# Side-chain substitutions in a minibinder against a Bet v I family protein

A lone tyrosine sits among the alanines, leucines and lysines of a largely helical site on the target, a Bet v I/Major latex protein domain-containing protein from Pentapetalae. An 83-residue minibinder meets this surface mainly through its first and third helices.

Target sequence: MGVITCETNTISSIPPAKLFKASVLDADILIPKILPQAIKNVEILHGDGGVGTIKLITFGDGSQFKNMKQRVDGVDKENYTYNYTIIEGDALMDVLESISYNIKIEPYENGGSICKKTSTYHTKGDVQIKEEDIKAGKEKAIGLFKAIEAYLLANPDAY

Starting binder sequence: SNPFNSFFDKYADKIERMREAFREFLEDGVGEDDEEEFLERLVEITADLDDFAFEVFAELLEALLEYFIGDEEAVERLIEARQ

A model of the two together, with the target as the first chain:
Amino acid sequence: MGVITCETNTISSIPPAKLFKASVLDADILIPKILPQAIKNVEILHGDGGVGTIKLITFGDGSQFKNMKQRVDGVDKENYTYNYTIIEGDALMDVLESISYNIKIEPYENGGSICKKTSTYHTKGDVQIKEEDIKAGKEKAIGLFKAIEAYLLANPDAY
Amino acid sequence: SNPFNSFFDKYADKIERMREAFREFLEDGVGEDDEEEFLERLVEITADLDDFAFEVFAELLEALLEYFIGDEEAVERLIEARQ
């Protein structure tokens, strides 16, 4: 079993509290409405949104994947951190046992934010994940992040 | 009081047309002619938007391009041409 860790930093003009509320706390409702081609639905299978919550994420009809299950591992509303793990689904491509994420949102220049995302890939046995698959996952995450920014631009009074 | 937002309700038809144009573009996925046709449809969809609505529409398009295409050169080319 192998472990591959990578980091992605994304800068936004949105203040940290607002960004955390939209991109972490409310994303389950927002993203399917903003970008249904990417994420069709998010359903809570167990839990109330806190640690231990299991979510079923159904991808949109344009996606190469059907669905995945996500477990919430941590939520810190005071420090703007969120931890979760993809535990099942065809997004794991039969080469991964899981993918764990740590998200931390911090203040940045001019009242904006820097979103620091650490991704940890847990590979099955001696199977290796391709660099292009890691890159594709990062690009999809950026797309979802931009969708949240579009929503907040359209709703300046939200949050 | 609506938990979603009046922009997405107000421009629902234009947003749907953009999504459909994008879906067709992904299905064809090749050549300069496909990109030009896509851009012409985007111009038609956005022709009567004010500056604010246009900016929101542009951000939404960037989200779609980044999520589904992900080729940095292709995404930048399409965003630049749209402006």

Every structure and binding outcome here is computed, and nothing is measured. Each step modifies the reference, meaning the best design so far, and is compared with it. Substituted residues belong to the binder, and the partners they touch belong to the target.

1. E55A and L60G shorten two helix 3 residues: Glu55, which rests on target Leu153, and Leu60, which covers Ala150. The predicted loss is large, and no reliable pose emerges. Lost packing and glycine's tendency to loosen helices may both contribute.

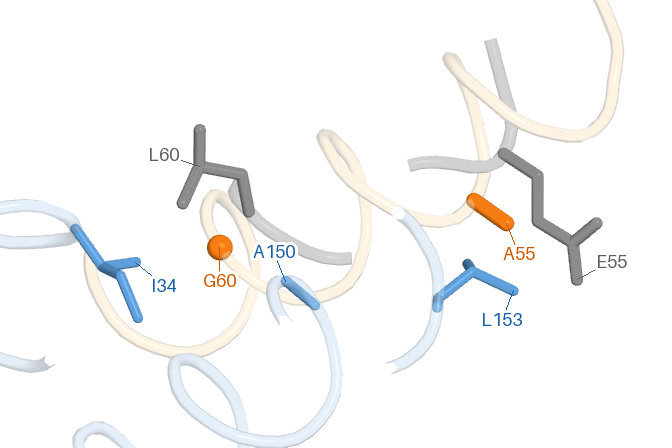
L60G and E55A are laid onto the earlier pose, with old side chains gray, new ones orange, and target Ile34, Ala150 and Leu153 blue. In every panel, a dashed line is a polar contact in that particular model; the discussion ignores those that don't recur across predictions.

2. Y67D and F68L replace Tyr67, which lies against target Ala38, Lys140 and Leu144, and Phe68, which meets Gln37, Ala38 and Gly62. The modelled interaction gets much weaker, leaving the binder's placement uncertain. Smaller side chains, one of them charged, probably cannot cover this surface as the rings do.

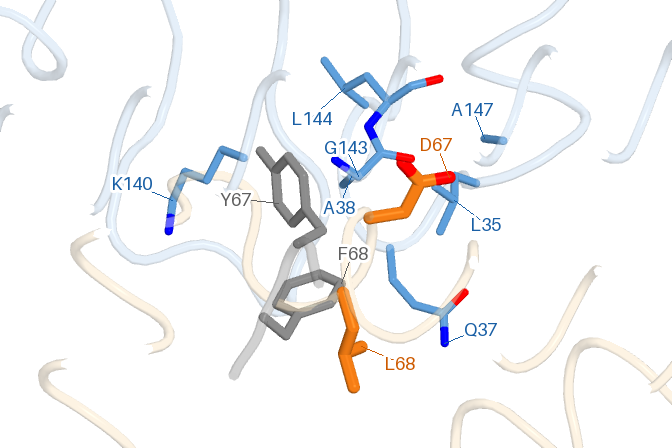
Y67D and F68L are overlaid on the earlier pose near target Gln37, Ala38, Lys140 and Leu144.

3. E59W, A63N and E66K alter helix 3. Glu59 touches target Ala150 near Glu149, Ala63 sits against Lys146 and Ala147, and Glu66 lies along Glu139, Ile142 and Gly143. The combination is computed to be strongly unfavorable, with no dependable pose. Crowding at position 63 could outweigh any relief of repulsion between glutamates.

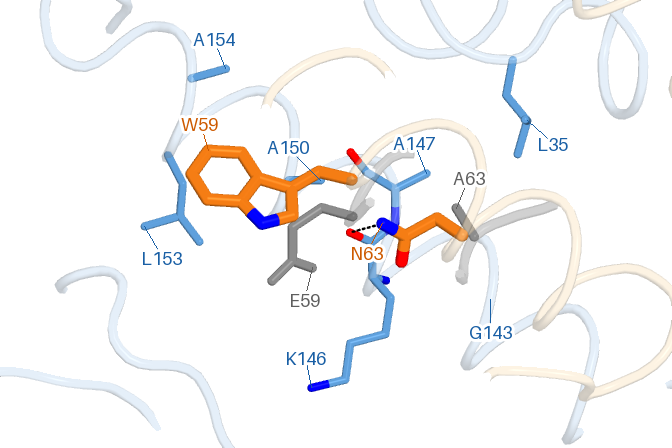
E59W and A63N appear with target Lys146, Ala147 and Ala150.

4. E55S, E62L and L64K change Glu55 on target Leu153, Glu62 in its salt bridge with Lys146, and Leu64 on Leu35. The variant is a poorer predicted binder. Ser55 and Leu62 only graze the former partners, while Lys64 hydrogen-bonds to Gln37, apparently too little to repay the lost packing and charge pairing.

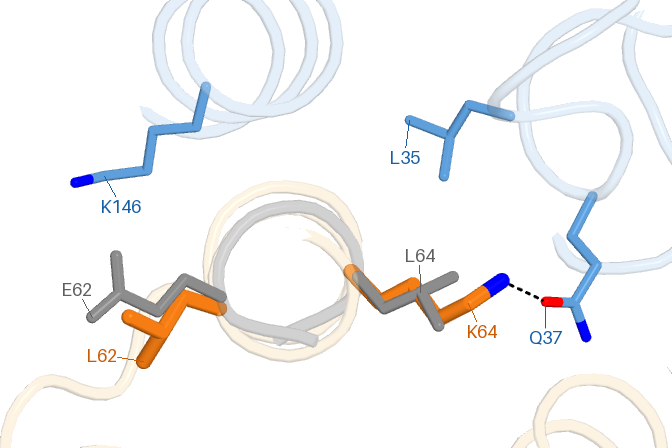
L64K and E62L are shown with target Leu35, Gln37 and Lys146.

5. F7Q and E66F replace Phe7 of helix 1, which covers target Ala154, and Glu66, beside Glu139, Ile142 and Gly143. The predicted effect is strongly negative. The binder cannot be placed with confidence, so contacts cannot show whether removing one ring or adding the other matters more.

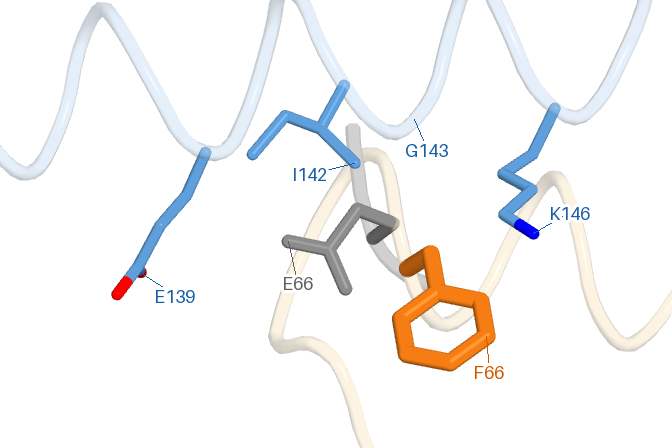
E66F is drawn with target Glu139, Ile142, Gly143 and Lys146.

6. N5E changes the loop residue Asn5, which hydrogen-bonds to target Asn155 and the Ala154 backbone, while A63I enlarges the alanine facing Lys146 and Ala147. A large predicted loss follows, without a settled pose. Branched isoleucine may not fit between the helices, though Glu5 could also contribute.

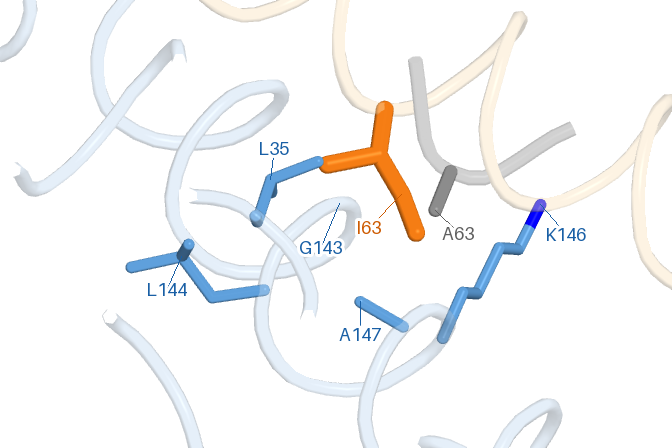
A63I appears among target Leu35, Gly143, Lys146 and Ala147.

7. E62D shortens the acid paired with target Lys146, and F68L removes the ring against Gln37, Ala38 and Gly62. The pair is computed to be highly unfavorable and yields no trustworthy arrangement. Charge and hydrophobic character are preserved, suggesting that reach or shape matters at one or both positions.

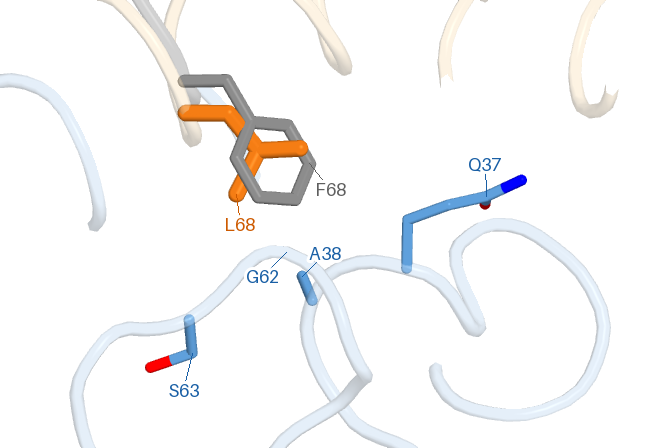
F68L is shown beside target Gln37, Ala38, Gly62 and Ser63.

8. R19L and G70T affect helix 1 and a loop. Arg19 hydrogen-bonds to target Gln37 and the backbone of Lys33 and Ile34, and leans on Pro36, while Gly70 skims Glu139. This is a far poorer predicted binder, of uncertain pose. A likely cause is that leucine's side chain cannot donate hydrogen bonds, although Thr70 might also strain its loop.

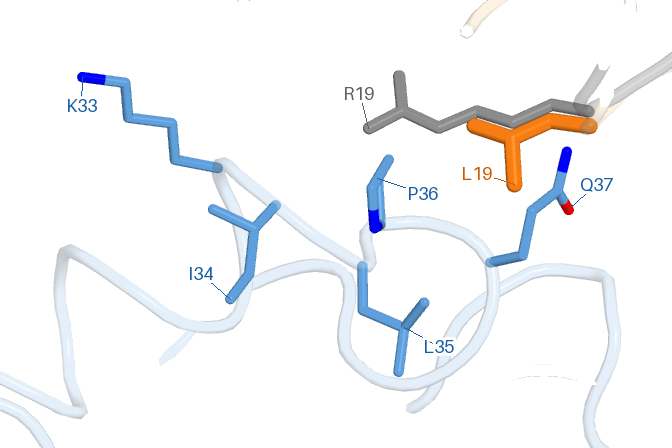
R19L appears with the target segment from Lys33 to Gln37.

9. E59D, L60F and A63S replace Glu59 and Leu60, both on target Ala150, and Ala63, on Lys146 and Ala147. The modelled interaction becomes far weaker. Asp59 and Ser63 keep those partners, but Phe60 meets Ile34 instead, and binder Phe52, Glu55 and Val56 lose packing around target Leu153 and Ala154. Added bulk may displace helix 3.

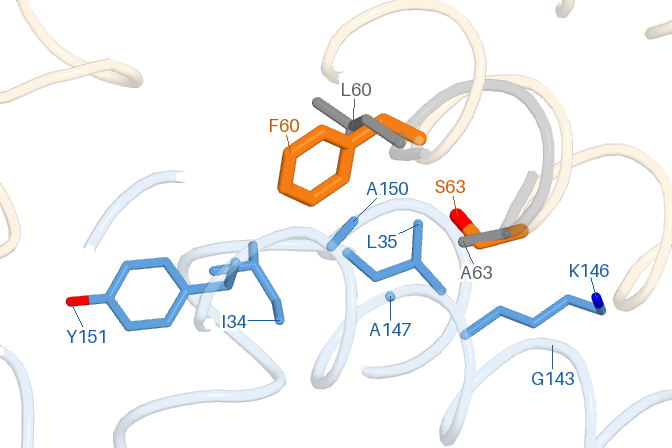
A63S and L60F are drawn with target Ile34, Lys146, Ala147 and Ala150.

10. P3I and E55Y replace a loop proline that brushes target Tyr151 and the glutamate on Leu153. Predicted binding is essentially unchanged, and the starting design remains the reference. Ile3 makes no lasting contact, while Tyr55 still rests on Leu153, suggesting that this packing does not require an acid.

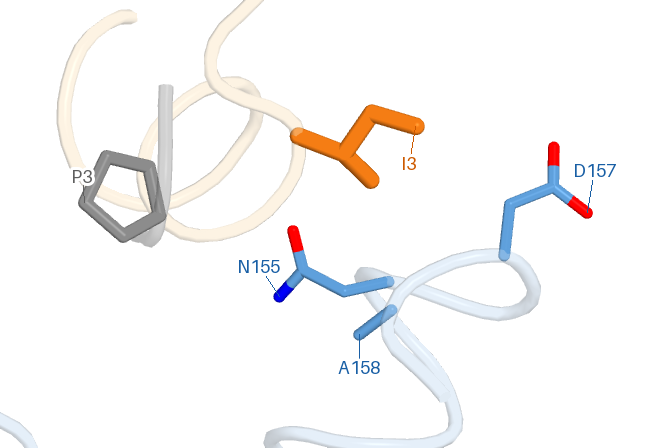
P3I appears near target Asn155, Asp157 and Ala158, with the old binder laid onto the new pose.

11. V56I and A63E enlarge Val56, against target Leu153 and Ala154, and Ala63, against Lys146 and Ala147. The predicted loss is large, and no clear pose results. Tight space at position 63 would fit all its replacements, although none is tested alone.

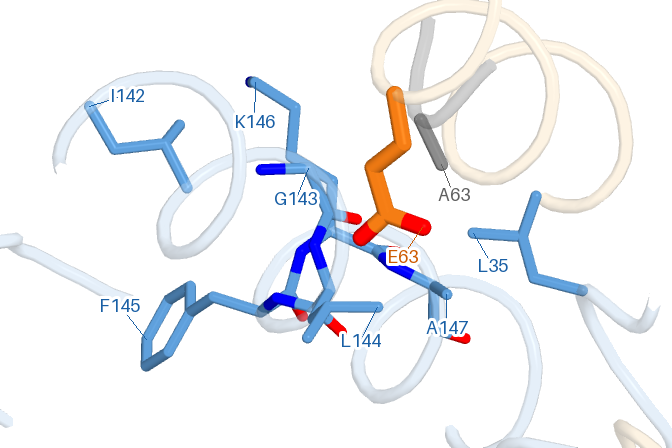
A63E is overlaid on the earlier pose beside target Leu35, Lys146 and Ala147.

12. N5S and E59R replace Asn5, bonded to target Ala154 and Asn155, and Glu59, on Ala150 near the like-charged Glu149. The predicted effect is positive, and both substitutions enter the reference. Ser5 hydrogen-bonds to Asn155, Arg59 spans Ala150 and Leu153, and binder Glu66 gains a salt bridge to Lys146. Either reduced repulsion or the rearranged loop bonds could be responsible.

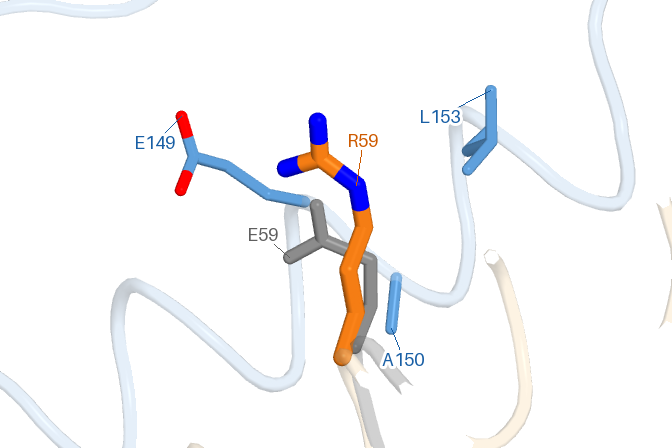
E59R is shown with target Glu149, Ala150 and Leu153.

13. S5G and F68M remove the hydroxyl bonded to target Asn155 and the ring on Gln37, Ala38 and Gly62. Together they are computed to be unfavorable. Gly5 has no stable partner, Met68 retains only Gln37, and binder Pro3 and Phe4 lose contacts with Tyr151 and Lys33, respectively. A looser loop and reduced packing are plausible causes.

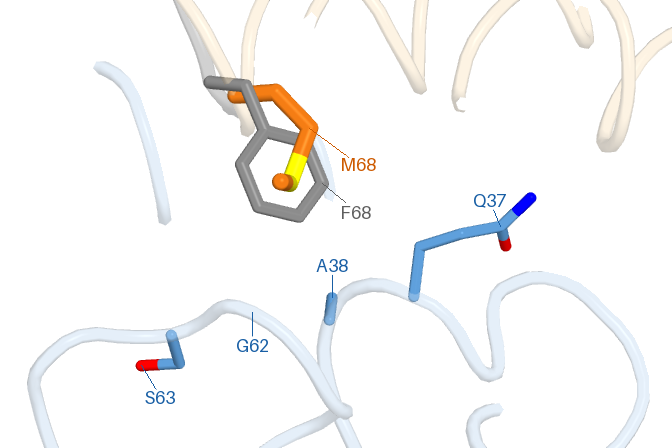
F68M appears beside target Gln37, Ala38, Gly62 and Ser63.

14. F4N, S6A and E20D change Phe4, on target Lys33, and two helix 1 residues: Ser6, which just reaches Asn155, and Glu20, which has no regular partner. The predicted effect is neutral, so the reference stands. Asn4 only skims Ala154, Asn155 and Pro156, while Ala6 and Asp20 remain peripheral. The ring at position 4 seems dispensable here.

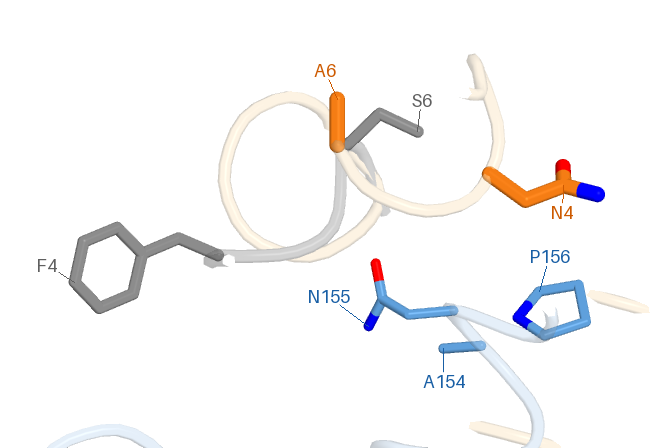
F4N and S6A appear with target Ala154, Asn155 and Pro156, the old binder laid onto the new pose.

15. V30M changes a loop valine without steady target contact, and R59E restores glutamate where arginine covers Ala150 and Leu153. The result is a predicted gain, and both are carried forward. Met30 stays off the target, Glu59 keeps the packing despite nearby Glu149, and binder Phe52 regains Ala154. These contacts do not clearly explain the outcome.

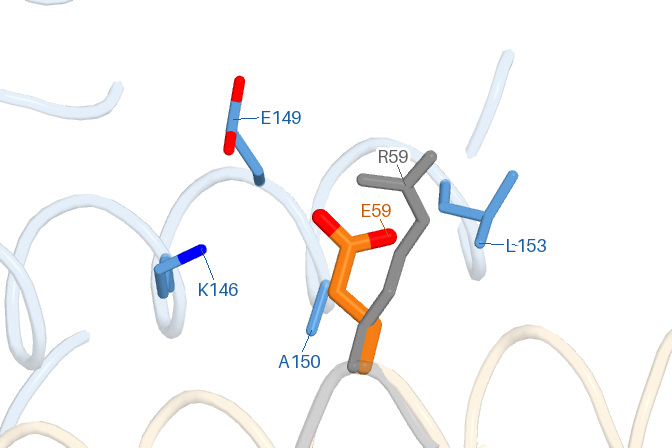
R59E is drawn with target Lys146, Glu149, Ala150 and Leu153.

16. N2L, S6A and E59R replace the unengaged loop residue Asn2, Ser6 at the edge of target Asn155, and Glu59 on Ala150 and Leu153. The modelled interaction gets stronger, making this the reference. Leu2 and Ala6 add no contacts, Arg59 keeps the packing, and the backbone of binder Phe4 gains a hydrogen bond to Tyr151. Relieving repulsion with Glu149 may help, but the reverse substitution also accompanies a predicted gain in step 15, so arginine cannot take the credit.

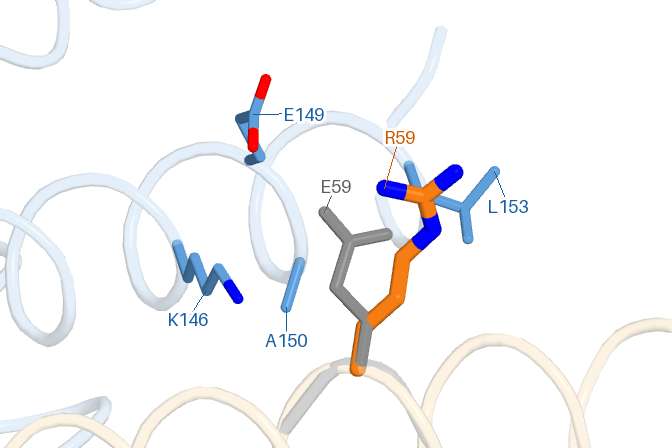
E59R appears among target Lys146, Glu149, Ala150 and Leu153.

The best design overall comes from step 16. It carries N2L, N5S, S6A, V30M and E59R, has a confidently modelled interface, and is a far better predicted binder than the start.

Final binder sequence: SLPFSAFFDKYADKIERMREAFREFLEDGMGEDDEEEFLERLVEITADLDDFAFEVFARLLEALLEYFIGDEEAVERLIEARQ

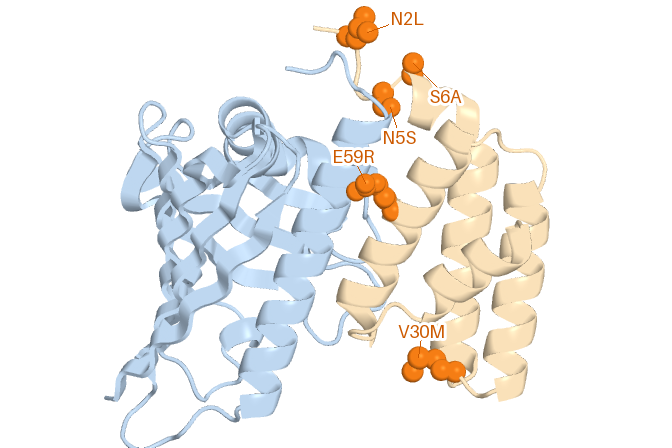
The whole final complex shows the target in pale blue and the binder in pale orange, with side chains that differ from the start as orange spheres.

Against this target, the predictions favor a closely fitted, largely nonpolar face on binder helix 3, although the grouped substitutions leave each position's role an inference. Phe52 and Val56 cover target Leu153 and Ala154, Leu60 meets Ala150, a small Ala63 fits against Lys146 and Ala147, and Leu64 meets Leu35. Aromatic Tyr67 and Phe68 cover the region around target Ala38. An acidic partner for target Lys146 also recurs, with binder Glu62 in that role at the start and Glu72 at the end.

On helix 1, the predictions favor keeping Arg19 to hydrogen-bond to the target backbone at Lys33 and Ile34, with Phe7 on Ala154 and Phe8 on Ile34 and Tyr151. In the preceding loop, a small polar residue at position 5 suits target Asn155. Binder positions 4 and 55 appear more tolerant, and position 59 accepts a long side chain of either charge. The models disfavor designs that enlarge Ala63, put glycine or phenylalanine at position 60 or lysine at 64, remove the rings at 67 and 68, or give up the hydrogen bonds of Arg19.